# Residue replacements in a minibinder against a Comamonas nucleotidyltransferase domain protein

The target was a polymerase beta nucleotidyltransferase domain-containing protein from an unclassified Comamonas, and the sequence may cover just one domain: MWGYARFTELGLLIQVAAQVKTDMTLINIQQLKEIGPEIRAMALTHGCINPRIFGSVASGSNMASSDIDIVIDALPGTSLLAIIRLEAALQERFQLPFQVLTAKSLPIAWRNKALATAVSI

The starting design was a 68-residue minibinder: SGAQEALIRELFSMIEASPLVKIPANGFLSRKQWELRDVMRETVKAEPDGASLEVGERILAKLRRVQQ

In silico complex, binder last:
Amino acid sequence: MWGYARFTELGLLIQVAAQVKTDMTLINIQQLKEIGPEIRAMALTHGCINPRIFGSVASGSNMASSDIDIVIDALPGTSLLAIIRLEAALQERFQLPFQVLTAKSLPIAWRNKALATAVSI
Amino acid sequence: SGAQEALIRELFSMIEASPLVKIPANGFLSRKQWELRDVMRETVKAEPDGASLEVGERILAKLRRVQQ
């Protein structure tokens, strides 16, 4: 196999780009509500409650490059590492570009508007 | 091995004890905590379990560097 390692690397890059493009155009809020119970259970095992979807996915304006923003409330004692592990676990479990944020990490001036448009799951 | 599991557990116990890993009551992360968050995201994303010896060593190294 001439240049096998080089061809494998190029094939991987093409495969990743195609997968990202396909996955980002298929998700909507109704599909996220269907997996909501599992998301809530996973969040609780990481000390997080009350998951809500916001941003472009919540408004239905998401594009192929959009992340899926989840806002949660962290229970007392929940560490930053626990939130990062929840984010990675959701990404691994569902193969979707989840980002997990705490409600309190949002700027105060922006927080109320963002949370008013958030969709509970 | 059991010795390796014990080492991993102790390593993450040290990480979780750091004040930089605690979420402040007001929710506002310091610049050092944002930098640590970025490193933790990249490190945990590379390991599906997120609890390997390599992940723990990388996070602890960043913690020590940020605390300097």
């Amino acid at each position: 196999m001439w240049g096998y390692a080089r061809f494998t690397e190029l094939g991987l890059l093409i495969q990743v780009a195609a997968q990202v493009k396909t996955d980002m155009t298929l998700i909507n809020i109704q599909q996220l509500k269907e997996i909501g119970p599992e998301i809530r259970a996973m969040a609780l095992t990481h000390g997080c409650i009350n998951p809500r979807i916001f941003g472009s996915v919540a408004s239905g304006s998401n594009m192929a490059s959009s992340d899926i923003d989840i806002v949660i409330d962290a229970l007392p004692g929940t560490s930053l590492l626990a939130i990062i592990r929840l984010e990675a676990a959701l990404q691994e479990r569902f193969q979707l570009p989840f980002q997990v944020l705490t409600a309190k990490s949002l700027p105060i001036a922006w927080r109320n508007k963002a949370l008013a448009t958030a969709v509970s799951i | 091995s059991g010795a390796q599991e014990a080492l991993i557990r102790e390593l993450f116990s040290m990480i979780e004890a750091s004040p930089l890993v605690k979420i402040p009551a007001n929710g506002f992360l310091s610049r050092k905590q944002w930098e640590l968050r970025d490193v933790m995201r990249e490190t945990v994303k590379a390991e599906p379990d997120g609890a390997s010896l390599e992940v723990g060593e990388r996070i602890l190294a960043k913690l020590r560097r940020v605390q300097q």

The site centered on a helical stretch of the target, where L80, L81 and I84 formed a hydrophobic patch bordered by the charged R85 and E87. The target's K104, S105 and R111 lay to one side. The binder approached with its first two helices and the loop between them.

All structures and binding changes here were computed, and none was measured at the bench. Each variant was built on and compared with the best design up to that point, called the reference. Replacements always refer to binder residues.

## R37I

R37I probably improved binding, going by the prediction. In the binder's second helix, arginine had rested against target L80, and isoleucine kept that contact. Binder L29 also reached L80, while binder E16 lost touch with target L81. A compact hydrocarbon side chain plausibly suited a leucine neighbor better than a long, charged one. R37I was carried into the reference.

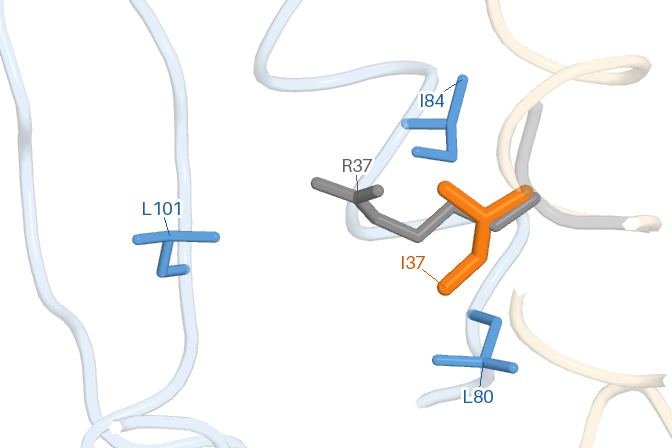
R37I beside target L80, I84 and L101, with the old side chain in gray, the new one in orange and target residues in blue. Dashes in these pictures mark polar contacts in a single prediction; some don't hold up in repeat predictions, and the text doesn't count them.

## M40I

The predicted effect of M40I was strongly unfavorable. From the second helix, methionine had spanned target L80, L81 and I84, whereas the isoleucine variant could not be placed reliably on the target. Both residues are hydrophobic, so shape was the likelier problem: isoleucine branches next to the backbone and lacks methionine's flexible reach. The reference kept M40.

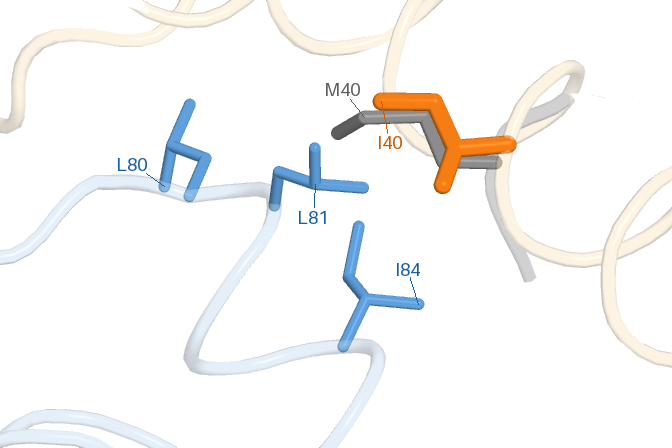
M40I with target L80, L81 and I84.

## E16K

Swapping in E16K left the design a much stronger predicted binder. Glutamate in the first helix had hydrogen-bonded to target S79, while lysine lay against target L81, presumably using its hydrocarbon stem.

The interface also shifted. Binder E47 formed a salt bridge with target R85, and binder L29 met target S105. Binder I23 gave up target T78 and I83, and binder V44 gave up target I84. The gain may have come from this resettling as much as from the lysine's own contact. E16K joined the reference.

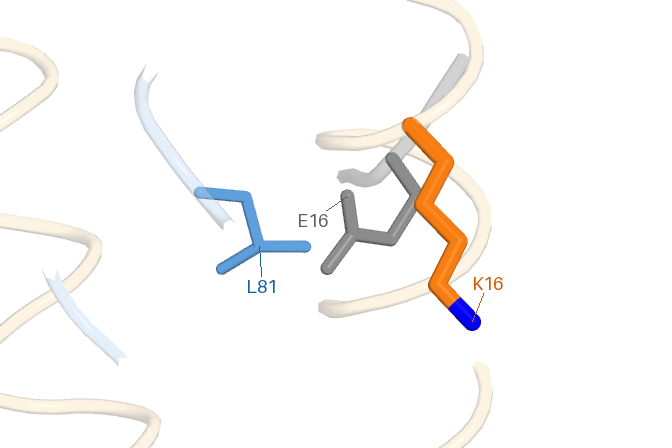
E16K near target L81, with the old binder laid onto the new pose.

## M40F and R41K

With M40F and R41K made together, predicted binding was far poorer. The modelled complex was too uncertain to show new contacts. Previously, M40 had covered the hydrophobic patch, and its helix neighbor R41 had leaned on target I84 while forming a salt bridge with target E87. A rigid ring may have crowded the patch, or the shorter lysine may have paired less well with E87. The two effects could not be separated, and neither replacement was kept.

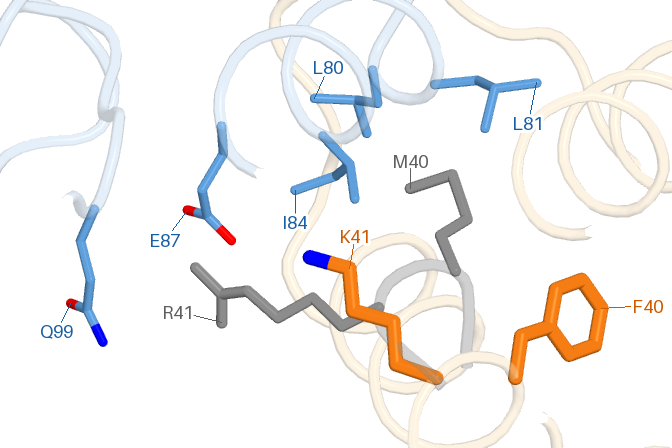
M40F and R41K near target L80, L81, I84, E87 and Q99, with the variant laid onto the earlier design's pose.

## L20V

For L20V, the computed verdict was severe impairment. This loop leucine had only grazed target L80, yet valine left no trustworthy binding arrangement. So slight a contact did not explain the loss. One possibility was that L20 supported the loop next to binder V21, whose backbone hydrogen-bonded to that of L80. Leucine stayed.

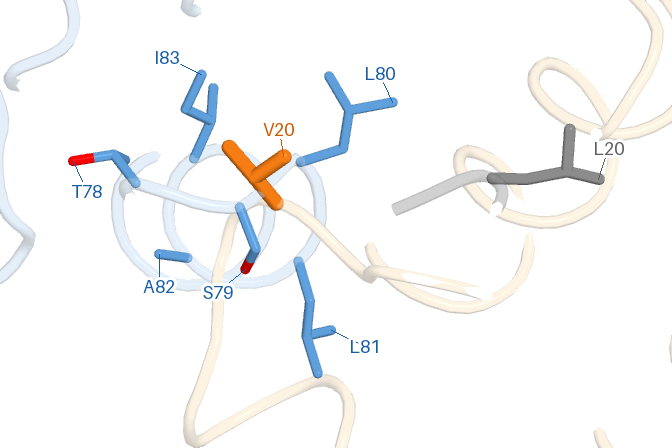
L20V near target T78, S79, L80, L81, A82 and I83, with the variant laid onto the earlier design's pose.

## F28E and Q33N

When F28E and Q33N were made in this binder, predicted binding went up. In the loop, phenylalanine had merely brushed target K104. Glutamate settled against that lysine and formed a salt bridge with target R111, a natural match for this positively charged corner. In the second helix, asparagine preserved glutamine's contact with target L80.

Binder N26 also gained a backbone hydrogen bond to target K104, binder V21 reached target L81, and binder I23 left target S79. The salt bridge was an appealing explanation, but neither replacement was tested alone. Both entered the reference.

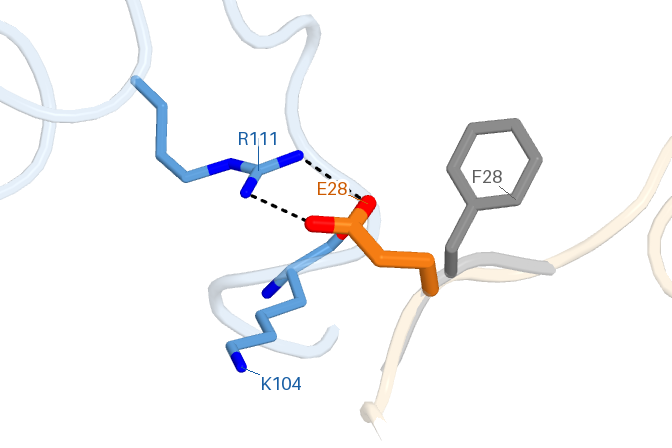
F28E with target K104 and R111.

## M40V

M40V probably impaired binding badly, according to the model. Valine still touched target L81 and I84 but no longer reached L80, and binder L29 lost target S105. As with isoleucine, a short, branched side chain seemed unable to cover the patch the way methionine did. The reference was unchanged.

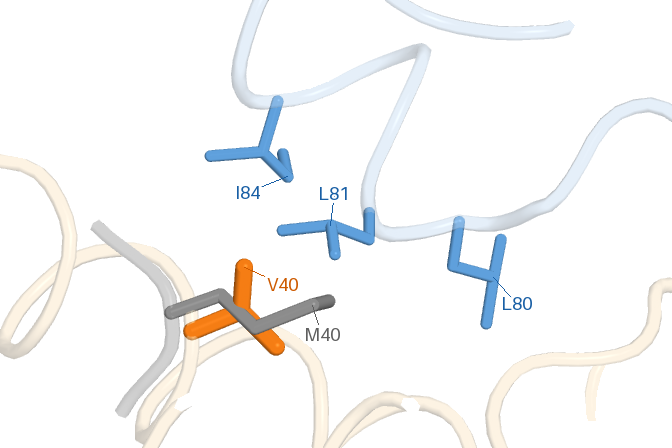
M40V with target L80, L81 and I84.

## L20R and E28L

The pairing of L20R and E28L was computed to be highly unfavorable, and it yielded no dependable complex. Leucine at 28 could not keep glutamate's salt bridge to target R111. Arginine at 20 put a charge where leucine had lightly touched target L80, at a position already sensitive to valine. Either could have been responsible, and both were discarded.

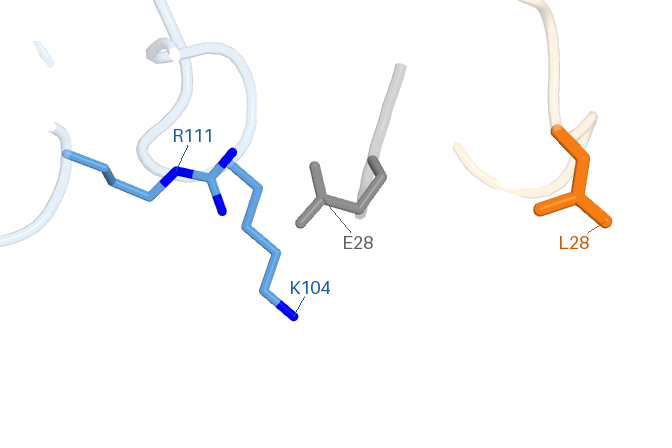
E28L near target K104 and R111, with the variant laid onto the earlier design's pose.

## N26D and M40V

Swapping in N26D and M40V gave a much weaker predicted binder. Aspartate kept the loop's backbone hydrogen bond to target K104. Valine again fell short of target L80, although binder V21 picked up a contact there. Since M40V alone had already done comparable harm, it was the likely cause. The pair was dropped.

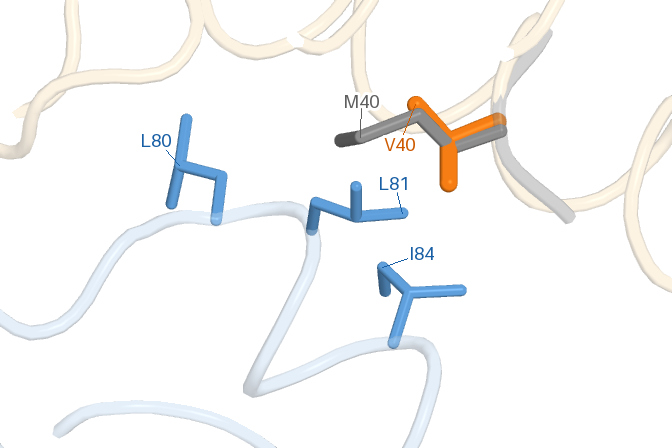
M40V, from the double variant, with target L80, L81 and I84.

## L29F and E47A

With L29F and E47A, binding was expected to be far poorer. Phenylalanine retained the loop leucine's contacts with target L80 and S105, but alanine in the second helix removed the salt bridge to target R85. Binder K16 now sat close to that arginine, a potentially repulsive pairing. Binder N26 lost its hydrogen bond to target K104, and binder N33 lost target L80. This variant alone could not apportion the blame, and it was not kept.

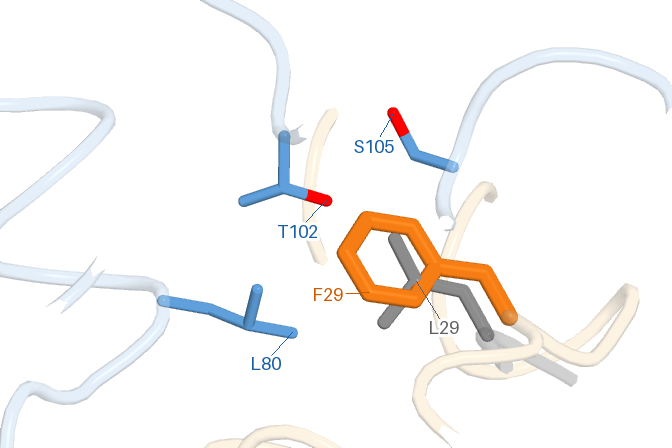
L29F, from the double variant, with target L80, T102 and S105.

## N26D

For N26D by itself, the predicted verdict was essentially no change. The hydrogen bond to target K104 persisted, as one would expect of a bond made through the backbone, and the added negative charge brought no evident benefit. This supported M40V as the harmful member of their earlier pairing. The reference retained N26.

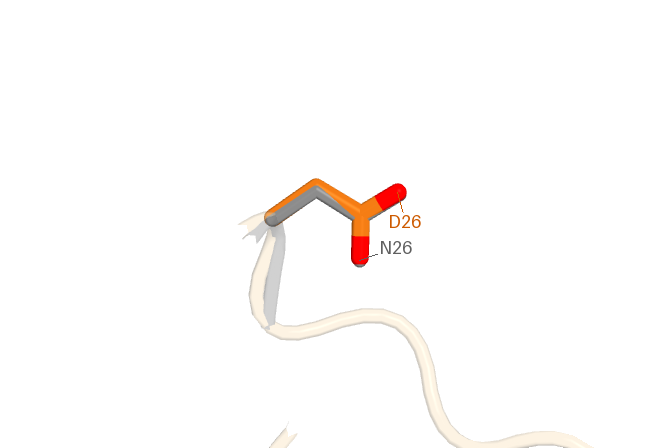
N26D, with no target residue close enough to be drawn.

## F12L

When F12L was made, predicted binding stayed about where it was. Phenylalanine in the first helix had rested on target L81 and R85, and the smaller leucine only skimmed them. Binder K16 again came near target R85. Apparently neither the looser fit nor that approach of like charges mattered much here. With no gain from the change, F12 remained.

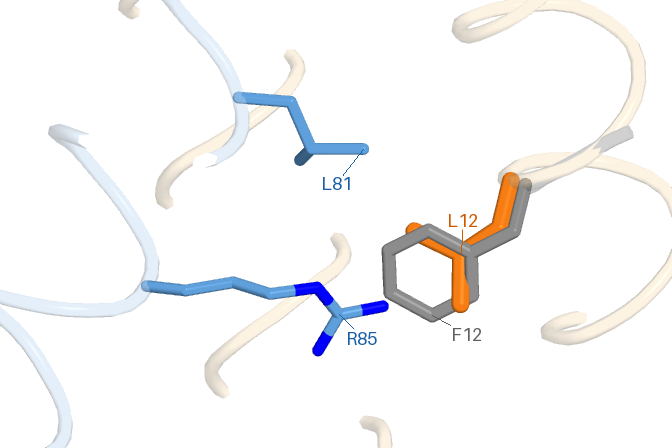
F12L with target L81 and R85.

## K22H and E28K

K22H with E28K probably weakened binding greatly, and the prediction offered no credible placement on the target. The loop's K22 had made only marginal contact with target L80. At 28, lysine put a positive charge where glutamate had faced target K104 and R111. Repulsion was a reasonable suspect, though a contribution from histidine could not be excluded. Neither was adopted.

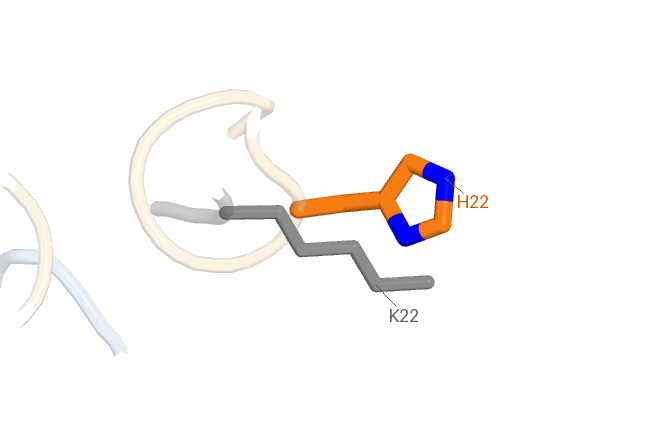
K22H, with the variant laid onto the earlier design's pose and no target residue close enough to be drawn.

## G27S and E28Y

The modelled effect of G27S plus E28Y was very unfavorable, with the binder's position left unresolved. Glycine had been just within reach of target K104, and serine may have restricted a loop shape that glycine allowed. Tyrosine removed the charge that paired with target R111. An earlier reference had docked with phenylalanine at 28, however, so an aromatic ring alone was not an obvious explanation. The reference stood.

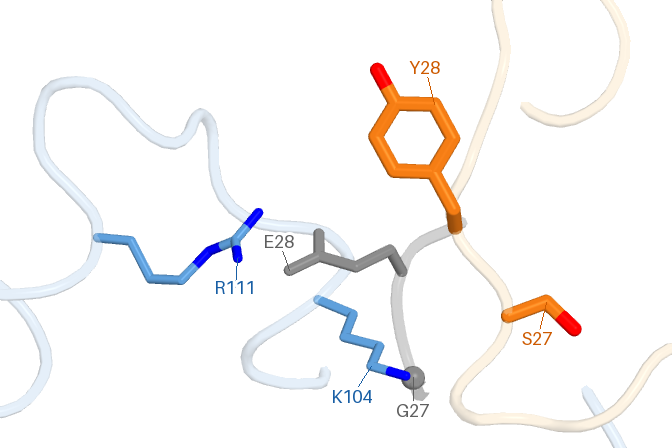
E28Y and G27S with target K104 and R111.

## E28I and N33H

Swapping in E28I and N33H left a far weaker binder in the prediction. Isoleucine made no lasting target contact, giving up both K104 and the R111 salt bridge, while histidine still touched target L80.

Binder N26 lost its hydrogen bond to target K104, and binder K16 and V21 left target L81. New contacts from binder I23 to target S79, and from binder V44 to target I84 and R85, evidently did not compensate. The results again pointed toward E28 without isolating it, and the pair was set aside.

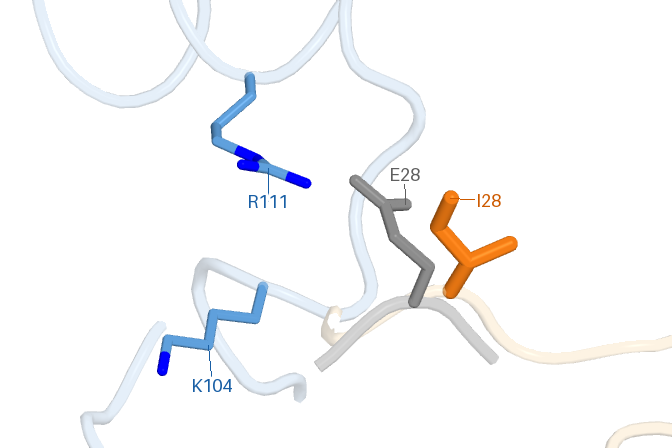
E28I with target K104 and R111.

## R41H

With R41H, predicted binding was much poorer, and no convincing complex emerged. Arginine had laid its stem along target I84 and its charged tip against target E87. Histidine is shorter and mostly neutral at physiological pH, so it probably could not fill both roles. R41 was retained.

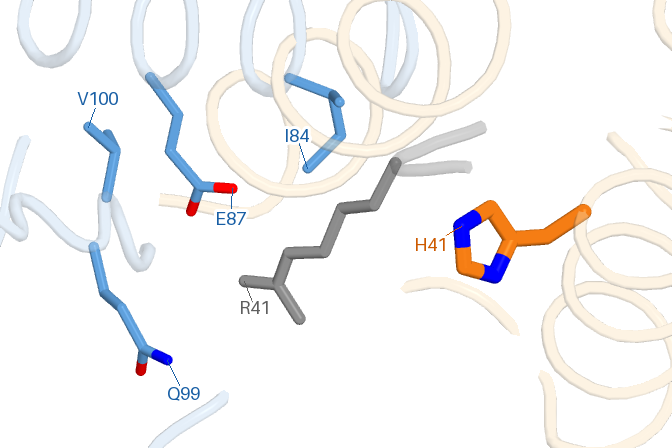
R41H near target I84, E87, Q99 and V100, with the variant laid onto the earlier design's pose.

## L29F

For L29F alone, the computed verdict was a large impairment. Phenylalanine touched target L80 and S105 as leucine had, but binder N33 again lost L80. The bulkier ring may have disturbed the neighboring fit. This replacement was enough to account for the earlier loss with E47A, leaving the value of E47's salt bridge uncertain. Leucine was kept.

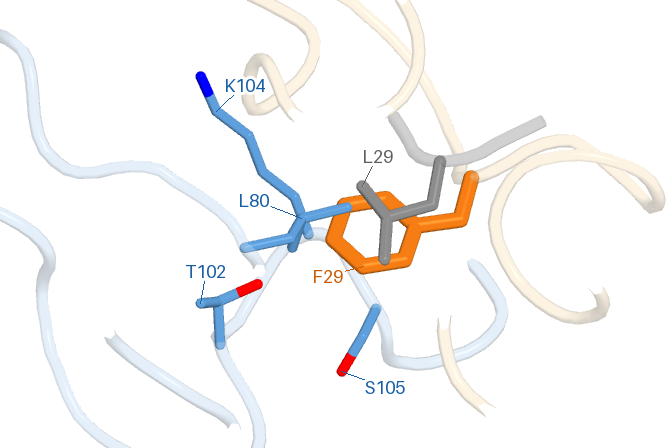
L29F with target L80, T102, K104 and S105.

## I37R

When I37R restored the original arginine, predicted binding went down. In the current reference, isoleucine contacted both target L80 and I84, whereas arginine held only I84. The preference for a hydrophobic side chain thus seemed to survive the intervening changes, and I37 stayed.

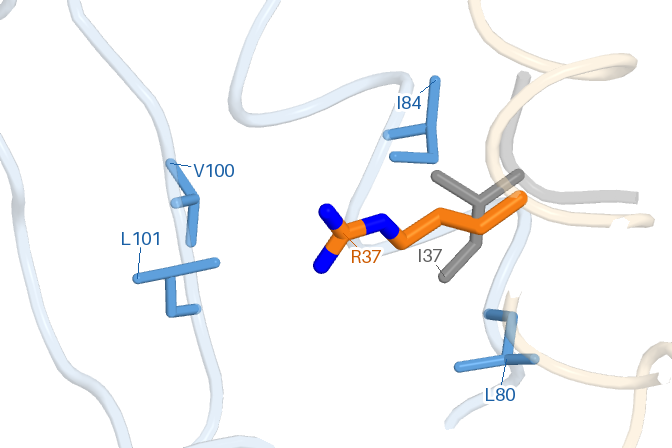
I37R with target L80, I84, V100 and L101.

## I37K

I37K probably impaired binding severely, as modelled, and no reliable arrangement was found. Like arginine, lysine brought a charge to where isoleucine had met target L80 and I84, which likely suited that nonpolar surface poorly. The contacts did not reveal why lysine fared worse than arginine. It was not carried forward.

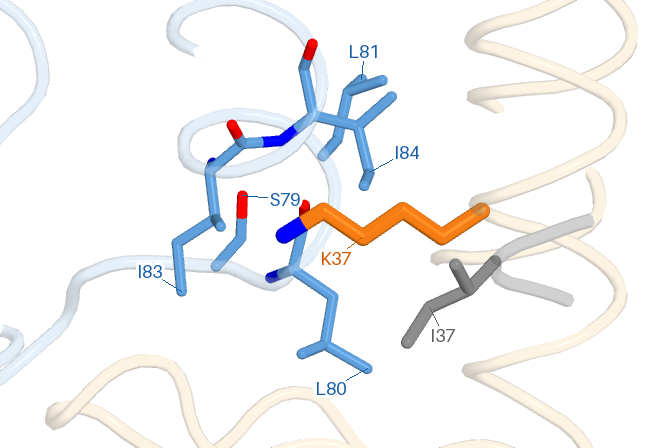
I37K near target S79, L80, L81, I83 and I84, with the variant laid onto the earlier design's pose.

## The resulting design

The best design overall carried E16K, F28E, Q33N and R37I. It had a confidently modelled interface and was predicted to bind far better than the start.

Its sequence was: SGAQEALIRELFSMIKASPLVKIPANGELSRKNWELIDVMRETVKAEPDGASLEVGERILAKLRRVQQ

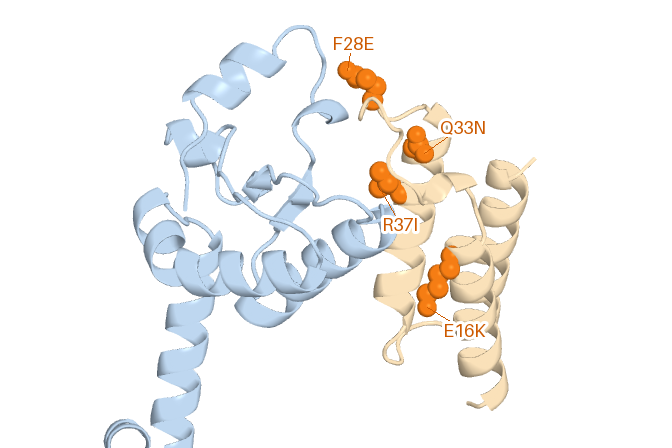
The whole final complex, with the target in pale blue, the binder in pale orange and the side chains that differ from the start as orange spheres.

## What this target wanted from a binder

The predictions favored well-fitted hydrophobic coverage of target L80, L81 and I84. That meant a long, flexible methionine at binder position 40, isoleucine at 37 and leucine at 29. Lysine was preferred over glutamate at 16, beside target L81, and binder V21 supplied a backbone hydrogen bond to target L80.

Around that patch, the predictions favored complementary charges: binder R41 facing target E87 and, with less direct evidence, binder E28 facing target K104 and R111. Binder E47 paired with target R85 and binder N33 touched target L80, but neither contribution was isolated. Leucine at 12 and aspartate at 26 were tolerated without benefit.

The choices to avoid, as modelled, were short, branched side chains at 40, positive charges at 37, phenylalanine at 29, histidine at 41 and valine at 20. Every variant that gave up E28 also fared badly, though always alongside another replacement.